The target is UPF0102 protein US96_C0013G0009, from the Microgenomates group.

Target sequence: MSEIQARRDHGEKLEFMKISNPTARMGEDLAANFLKKKGYKIIDRNFRLGYGEIDIIAVKKNTLVFVEVKTRRGSLYGTPFEQISSNKLRTIVRTAQFYKLNNPKLPGSLRIDAIGVILDENMNLKDLQHIENITL

Starting minibinder: QNEFMKLLQEFFEELRKLEERAQGSGSMSKKEVKKELKKIQKKFKKKFKKVIKKNPDDKQLQNFDFEELVEDYSEEFLERLQ

Structure prediction before any mutation:
């Protein structure tokens, strides 16, 4: 019972000590900033539904975009997208569909994207790759 | 207020309770877990169907595949127990 977390009451941000992977948090922030620069409007982050997690939810034009972010340090591993199993992708799709169902005024065209973030040893951005529409 | 949301939260709570039973003293066999999961699935598919019937004018809800949602999350539940 370590996921208490339905407290999305963002009217006032409460300062919590979050137990999170600093590398993953840095990568998510970098991905969010990248998306903003590309004209996306970030509407939610770290949405959870049961076992489904979506790192970033954004809108661009008439598309509701759900983004999975994978962050790595160095260059020792393959591309981030080799880590998204078919079962996880199905769960992401169901979670995204539920999000849209519960937010009917958001755009009806849905898209699942992935962003890979590679950081160097000093936690500086080394590379960022945005792959649109990974369900195709 | 959102009755669909409440049902989904209850569904995940039932999965959490089943996980606790499966890993508690006298742990359940794989077959026993699947049997209890089927009961949960049947229960919630029926409850979701009732909510959908109550909202005939909600086209998005009418077109939502809640049975597949229940199945997909149940499969993920089983994978996480292994």
């Amino acid at each position: 019972m370590s996921e208490i977390q339905a407290r999305r009451d963002h009217g006032e941000k409460l300062e919590f000590m979050k137990i999170s992977n600093p590398t993953a948090r840095m990568g998510e922030d970098l991905a969010a900033n990248f998306l903003k620069k590309k004209g996306y409007k970030i509407i939610d982050r770290n949405f959870r539904l049961g076992y489904g997690e979506i790192d970033i939810i954004a809108v661009k034009k008439n598309t509701l975009v759900f983004v999975e972010v994978k962050t790595r340090r160095g260059s020792l591993y393959g591309t981030p997208f080799e880590q998204i199993s078919s079962n996880k992708l199905r769960t992401i799709v169901r979670t995204a569909q539920f999000y849209k169902l519960n937010n009917p005024k958001l755009p009806g065209s849905l898209r699942i994207d992935a962003i890979g973030v590679i950081l160097d040893e000093n936690m500086n951005l080394k590379d960022l790759q945005h792959i649109e529409n990974i369900t195709l | 207020q959102n009755e669909f949301m409440k049902l989904l939260q209850e569904f995940f709570e039932e999965l959490r309770k089943l996980e606790e039973r499966a890993q508690g003293s006298g742990s359940m066999s794989k077959k026993e877990v699947k049997k209890e999961l089927k009961k949960i699935q049947k229960k919630f598919k029926k409850k979701f169907k009732k909510v959908i019937k109550k909202n005939p004018d909600d086209k998005q809800l009418q077109n939502f595949d809640f049975e597949e949602l229940v199945e997909d999350y149940s499969e993920e539940f089983l994978e996480r127990l292994q």

All structures and changes in binding described here are computed, not measured.

The first candidate changes the binder's Leu8 to Lys, Leu15 to Met and Glu68 to Arg. In helix 1, Leu8 rests against the target's Leu49 and Phe98, and Leu15 grazes its Tyr51. In helix 4, Glu68 forms a salt bridge with target Arg94. There is reason to expect that these edits make binding much weaker. No reliable bound structure emerges. A charge in a hydrophobic patch and an arginine facing another arginine are both plausible causes.

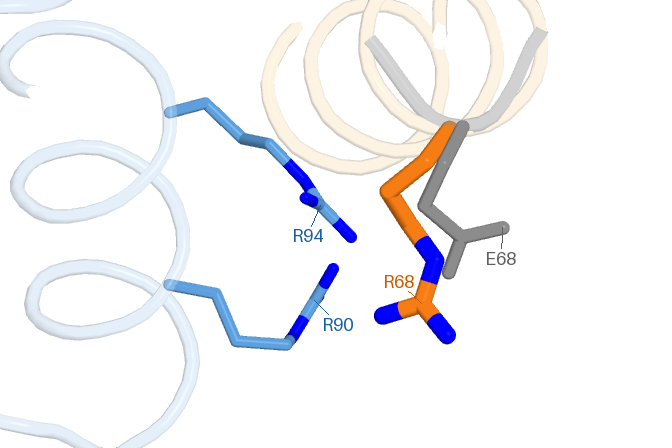
Glu68 to Arg near target Arg90 and Arg94, with the variant overlaid on the earlier pose, the old side chain gray, the new one orange and target residues blue. Only one of the repeated predictions is pictured each time, with dashes for its possible hydrogen bonds; the text goes by what most predictions agree on, which may be fewer bonds.

Again from the starting design, the next candidate changes Phe64 to Arg. This loop residue lies against the target's Gln97, Phe98 and Leu101. Computationally, the edited binder compares unfavorably with the working design. It cannot be placed with confidence, probably because a flexible, charged side chain is a poor substitute for a ring on this largely nonpolar surface.

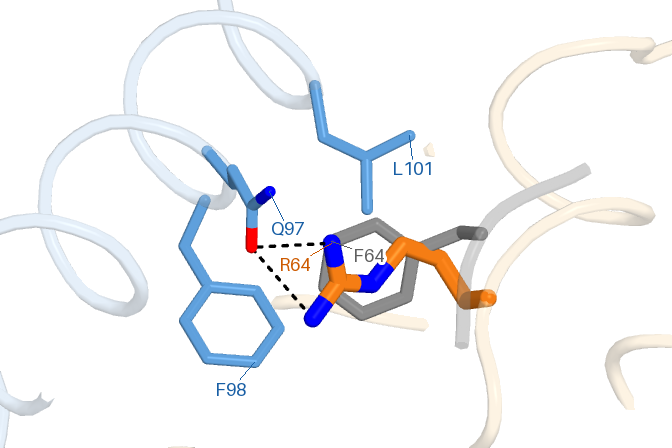
Phe64 to Arg beside target Gln97, Phe98 and Leu101.

Asp72 to Gln alters a helix 4 residue that forms salt bridges with the target's Arg90 and Arg94. Taken alone, this variant is predicted to bind less tightly than the working design. Its position on the target is uncertain, but a neutral amide cannot replace those charge pairs, which suggests that the acid matters.

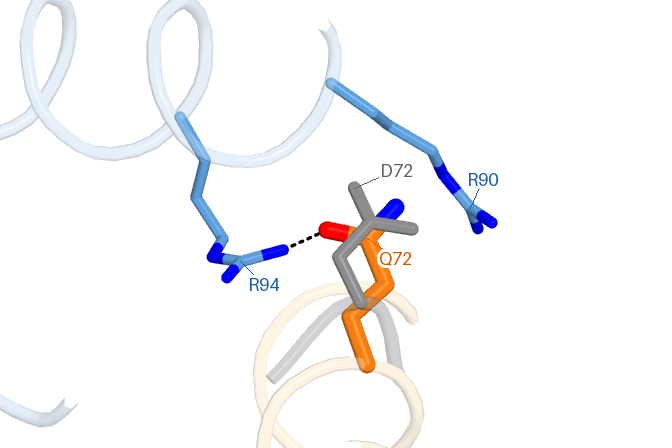
Asp72 to Gln with target Arg90 and Arg94.

Also in helix 4, a candidate pairs Tyr73 to Phe with Glu75 to Asp. Tyr73 touches the target's Leu49, Tyr51 and Thr91 and hydrogen-bonds to its Thr95 and Leu49 backbone, while Glu75 pairs with target Arg90. The edits are predicted to improve binding, and both enter the working design. Phe73 loses the hydrogen bonds but keeps the packing and adds target Gly52. Asp75 retains the salt bridge, and binder Glu76 now reaches target Thr91. Burying a hydroxyl costs it its contact with water, so those hydrogen bonds may have been worth little, though neither edit can be credited separately.

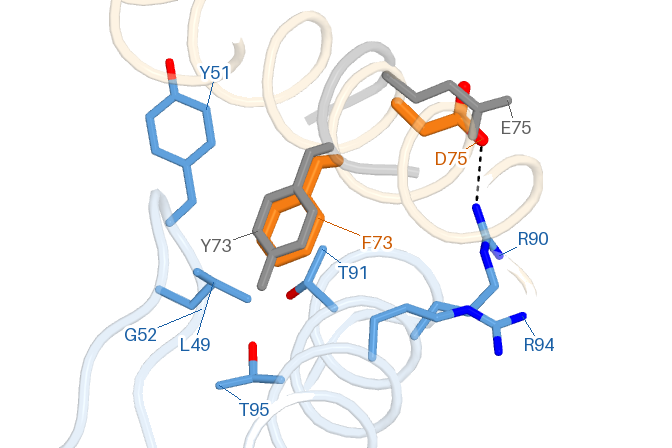
Tyr73 to Phe and Glu75 to Asp among target Leu49, Tyr51, Gly52, Arg90, Thr91 and Thr95.

The next candidate combines Phe64 to Leu, Glu68 to Arg and Glu79 to Ile. Phe64 covers the patch around target Phe98, Glu68 pairs with target Arg94, and Glu79, in helix 4, hydrogen-bonds to target Asn87. Binding is expected to become much weaker. There is no dependable model of the complex, but a smaller loop side chain, a reversed charge and a lost polar partner could each contribute.

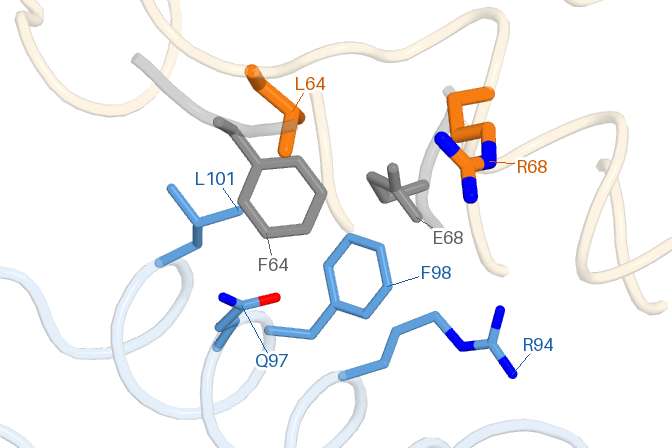
Phe64 to Leu and Glu68 to Arg near target Arg94, Gln97, Phe98 and Leu101.

Glu19 to Arg in helix 1 comes with Leu69 to Phe in helix 4. The old residues only brush the target, at Tyr51 and Arg94 respectively. In the computation, this binder fares far worse than the working design. It finds no convincing placement, and such light contacts do not explain why. Perhaps the larger ring disturbs the binder's own packing.

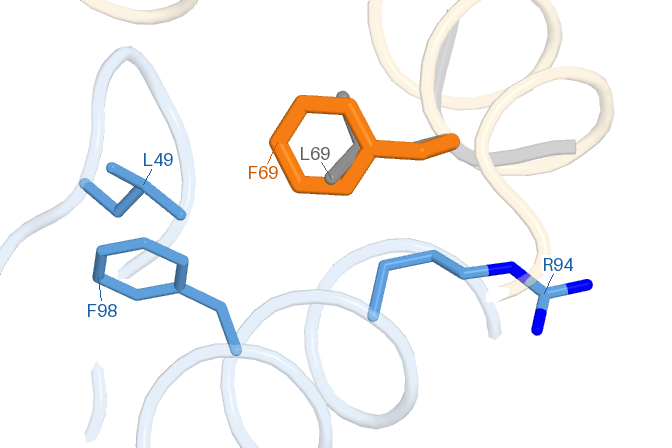
Leu69 to Phe near target Leu49, Arg94 and Phe98.

Phe77 to Gly changes a helix 4 residue that leans on target Tyr51. On its own, this variant is predicted to bind far less tightly than the working design. Its bound arrangement is unresolved. Glycine removes the aromatic contact and tends to destabilize helices, so the damage may extend to neighboring interface residues.

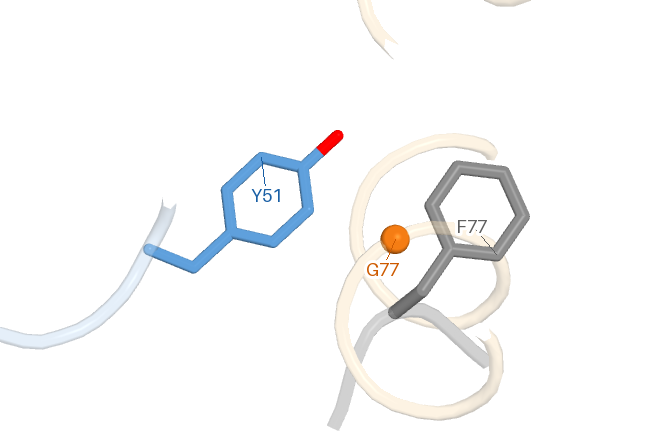
Phe77 to Gly beside target Tyr51.

Another candidate carries Phe12 to Ile and Glu79 to Ser. Phe12, in helix 1, sits on the target's Leu49 and Gly50, and Glu79 hydrogen-bonds to its Asn87. The pair weakens predicted binding. Ile12 keeps the same partners, but Ser79 hardly reaches Asn87. Binder Phe73 also loses contact with target Tyr51 and Gly52, and Glu76 with target Thr91, although Leu15 settles against Tyr51. The shorter side chains may let helix 4 shift out of place.

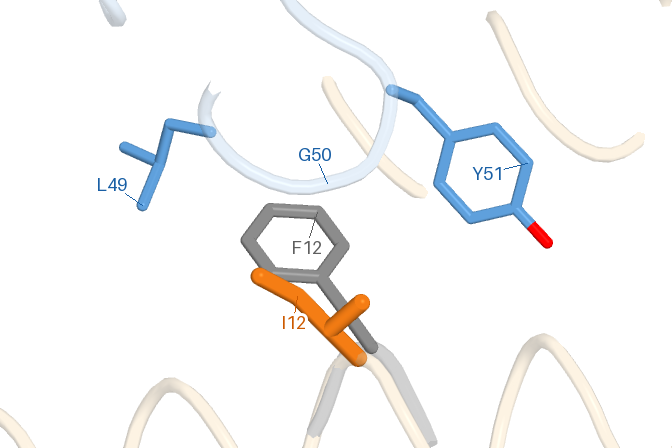
Phe12 to Ile with target Leu49, Gly50 and Tyr51.

Phe64 to Asp is next tried with Glu76 to Ile. Phe64 contacts the target's Gln97, Phe98 and Leu101, and Glu76, in helix 4, lies against its Tyr51 and Thr91. There is reason to expect much weaker binding from this combination. No trustworthy pose results. An acid on the nonpolar patch is a likely cause, consistent with the earlier arginine at position 64, but Ile76 may share the blame.

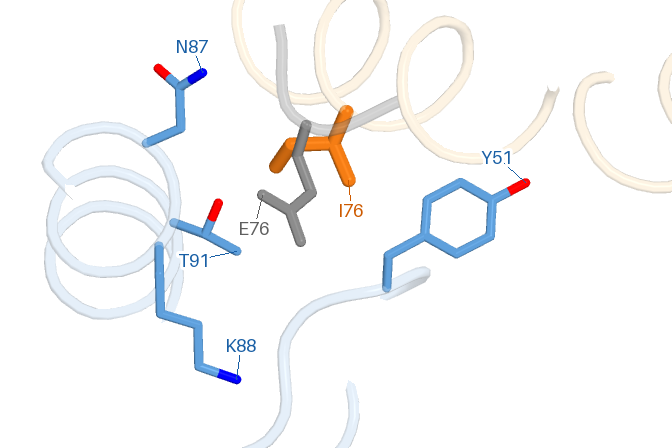
Glu76 to Ile near target Tyr51, Asn87, Lys88 and Thr91.

In helix 1, a candidate changes Leu8 to Ile and Arg16 to Tyr. In the working design, Leu8 touches target Phe98, while Arg16 has no consistent partner on the target. Computationally, this binder compares favorably, and both edits are kept. Ile8 stays on Phe98. Tyr16 lies against the target's Gly50 and Tyr51 and hydrogen-bonds to the Gly50 backbone, and binder Leu15 closes onto Tyr51. Glycine leaves its backbone accessible, so a tyrosine anchored there plausibly explains the gain, though Ile8 may also help.

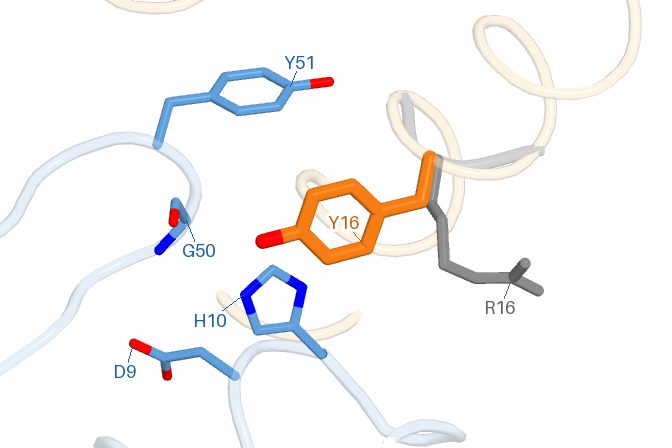
Arg16 to Tyr near target Asp9, His10, Gly50 and Tyr51, with the old binder overlaid on the new pose.

Met5 to Asn edits a residue early in helix 1 that touches the target's Phe98 and Asn102. Taken alone, this variant is expected to bind more tightly than the working design, and it is carried forward. Asn5 still meets Phe98 and now hydrogen-bonds to Asn102, while binder Gln1 gains contact with target Leu101. A short amide seems to suit this spot, where a nonpolar patch borders a polar residue.

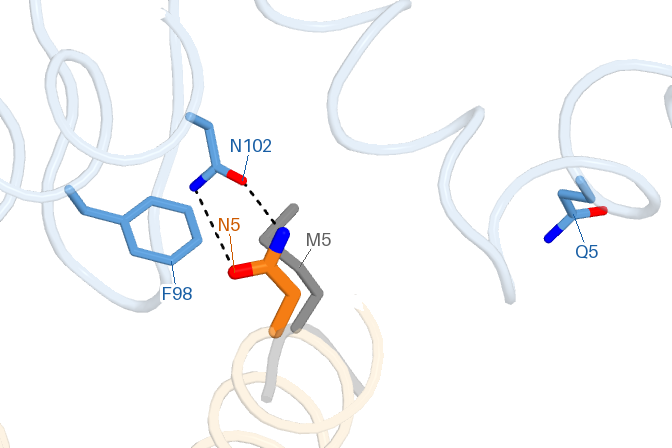
Met5 to Asn with target Gln5, Phe98 and Asn102.

The next candidate joins Glu19 to Leu with Phe64 to Tyr. By now Glu19 hydrogen-bonds to target Tyr51, and Phe64 still occupies the patch around target Phe98. These edits greatly weaken modelled binding. Leu19 only skims Tyr51, whereas Tyr64 preserves the packing and adds a hydrogen bond to the backbone of target Arg94. The lost bond at position 19 or the cost of burying a hydroxyl at 64 could outweigh that addition.

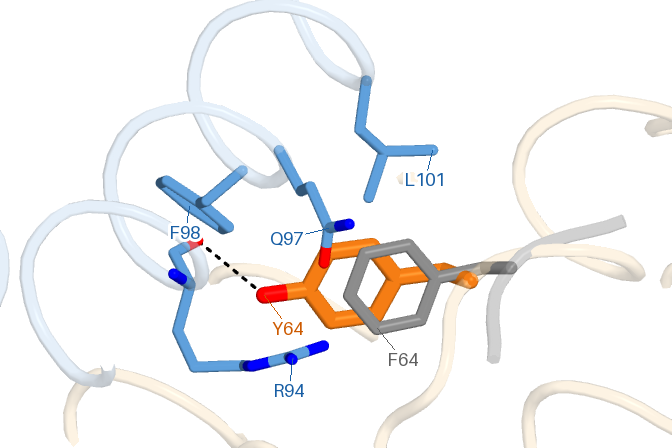
Phe64 to Tyr among target Arg94, Gln97, Phe98 and Leu101.

Ile52 to Val changes a helix 2 residue with no lasting target contact. The expectation is that binding becomes neither stronger nor weaker, and the working design keeps Ile52. Valine also stays clear of the target, so trimming one carbon here probably leaves the interface undisturbed.

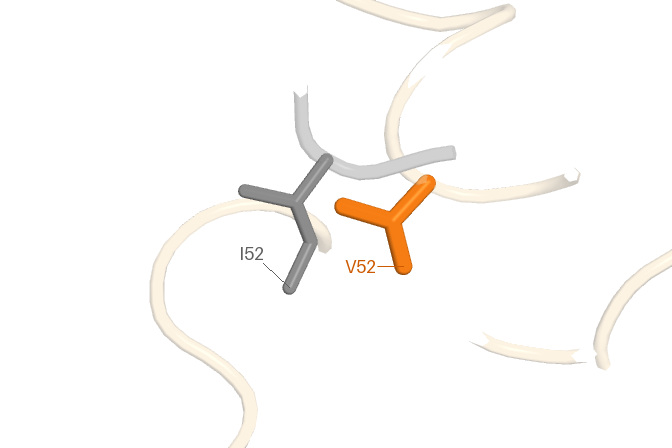
Ile52 to Val, with no target residue near enough to be drawn.

Asn55 to Glu, in a binder loop that does not engage the target, is paired with Glu68 to Gln, at the salt bridge to target Arg94. Computationally, this binder performs comparably to the working design, and neither edit is adopted. Glu55 finds no target partner, and Gln68 rests against Arg94 without the charge pair. That bridge therefore appears dispensable. If Arg68 harmed the earlier candidates, repulsion or bulk is a likelier reason than the missing acid.

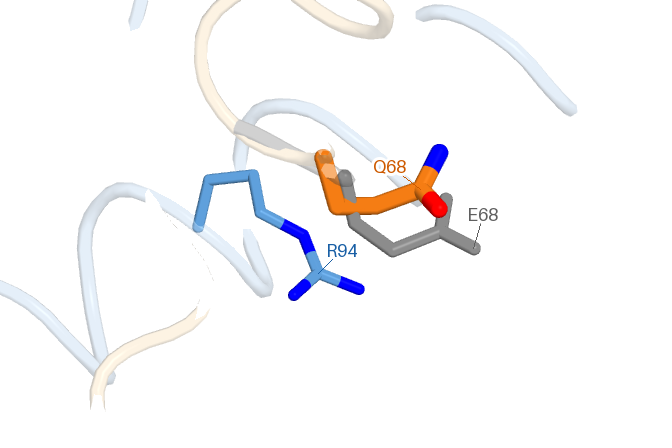
Glu68 to Gln beside target Arg94.

Arg80 to Leu alters a residue near the end of helix 4 that touches target Tyr51. By itself, this variant is predicted to bind about as tightly as the working design, which retains Arg80. Leu80 maintains the contact, while binder Phe12 gains one with Tyr51 and Glu76 loses its own. Position 80 seems to supply carbon surface more than charge.

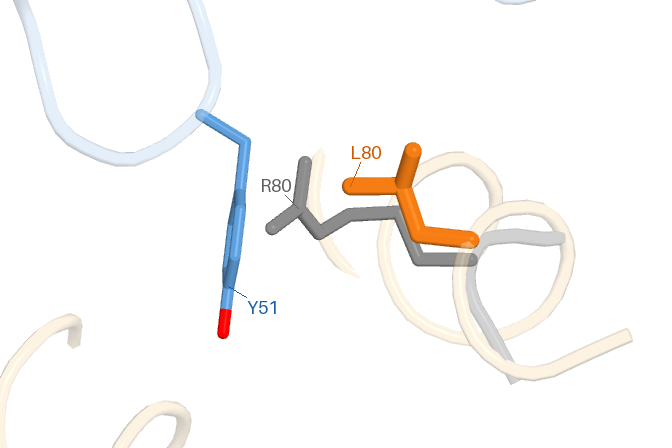
Arg80 to Leu beside target Tyr51.

Another candidate combines Gln1 to Met, Gln23 to Lys and Glu76 to Tyr. Gln1, at the binder's tip, touches target Leu101. Gln23, in helix 1, has no stable target contact, and Glu76 meets the target's Tyr51 and Thr91. Together the edits improve predicted binding, and all three join the working design. Met1 stays on Leu101 and Lys23 remains off the interface. Tyr76 keeps the old partners and extends to the target's Asn87 and Lys88, while binder Phe12, Tyr16 and Glu19 add packing around target Gly50 and Tyr51. The ring's broader reach is the likeliest reason, although it is not tested alone.

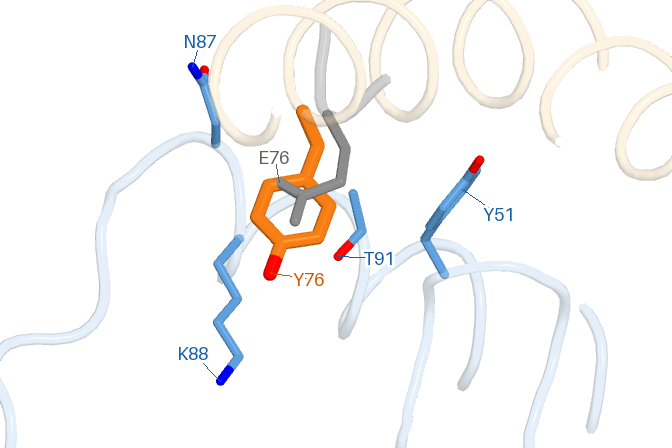
Glu76 to Tyr among target Tyr51, Asn87, Lys88 and Thr91.

Leu15 to Asn is then tried with Phe73 to Ile. Leu15 lies against target Tyr51, and Phe73 nestles among the target's Leu49, Tyr51, Gly52 and Thr91. There is reason to expect that the pair makes binding far weaker, and it is set aside. Asn15 leaves the target, and Ile73 holds only Tyr51. Binder Leu69 picks up Tyr51, but Tyr16 loses its packing on target Gly50 and Tyr51, and Asn5 its contact with target Phe98. Removing nonpolar bulk at the center appears to loosen helix 1's fit more widely.

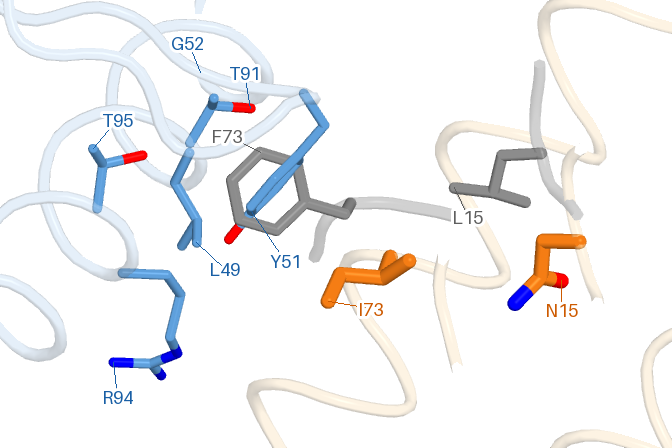
Phe73 to Ile and Leu15 to Asn near target Leu49, Tyr51, Gly52 and Thr91.

The best design overall carries Gln1 to Met, Met5 to Asn, Leu8 to Ile, Arg16 to Tyr, Gln23 to Lys, Tyr73 to Phe, Glu75 to Asp and Glu76 to Tyr. It is predicted to bind far better than the starting design.

Final sequence: MNEFNKLIQEFFEELYKLEERAKGSGSMSKKEVKKELKKIQKKFKKKFKKVIKKNPDDKQLQNFDFEELVEDFSDYFLERLQ

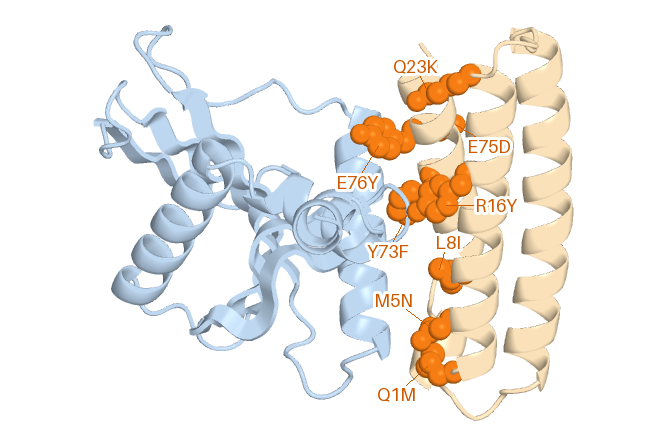
The final complex, with the target pale blue, the binder pale orange and the side chains that differ from the start as orange spheres.

Against this target, the predictions favor a binder whose helices 1 and 4 surround the target's Leu49 to Gly52 segment, especially Tyr51, with aromatic and nonpolar side chains. Binder Phe12, Leu15, Phe73 and Phe77 provide that packing, and tyrosines at 16 and 76 extend it. A second patch, around the target's Phe98 and Leu101, is best served by phenylalanine at binder position 64, supported by nonpolar residues at 4 and 8.

Around these patches, the predictions favor matched polar partners: binder Asn5 for target Asn102, Glu19 for target Tyr51, Glu79 for target Ser85 and Asn87, and acids facing the target's Arg90 and Arg94, most clearly Asp72. Binder position 68 appears to tolerate glutamine, and position 80 leucine. The clearest things to avoid are arginine at 64, a neutral amide at 72 and glycine at 77. Combined edits also argue, less directly, against a charge at 8, an acid at 64, arginine at 68, giving up the glutamate at 19 or 79, and reducing nonpolar bulk at 15 and 73.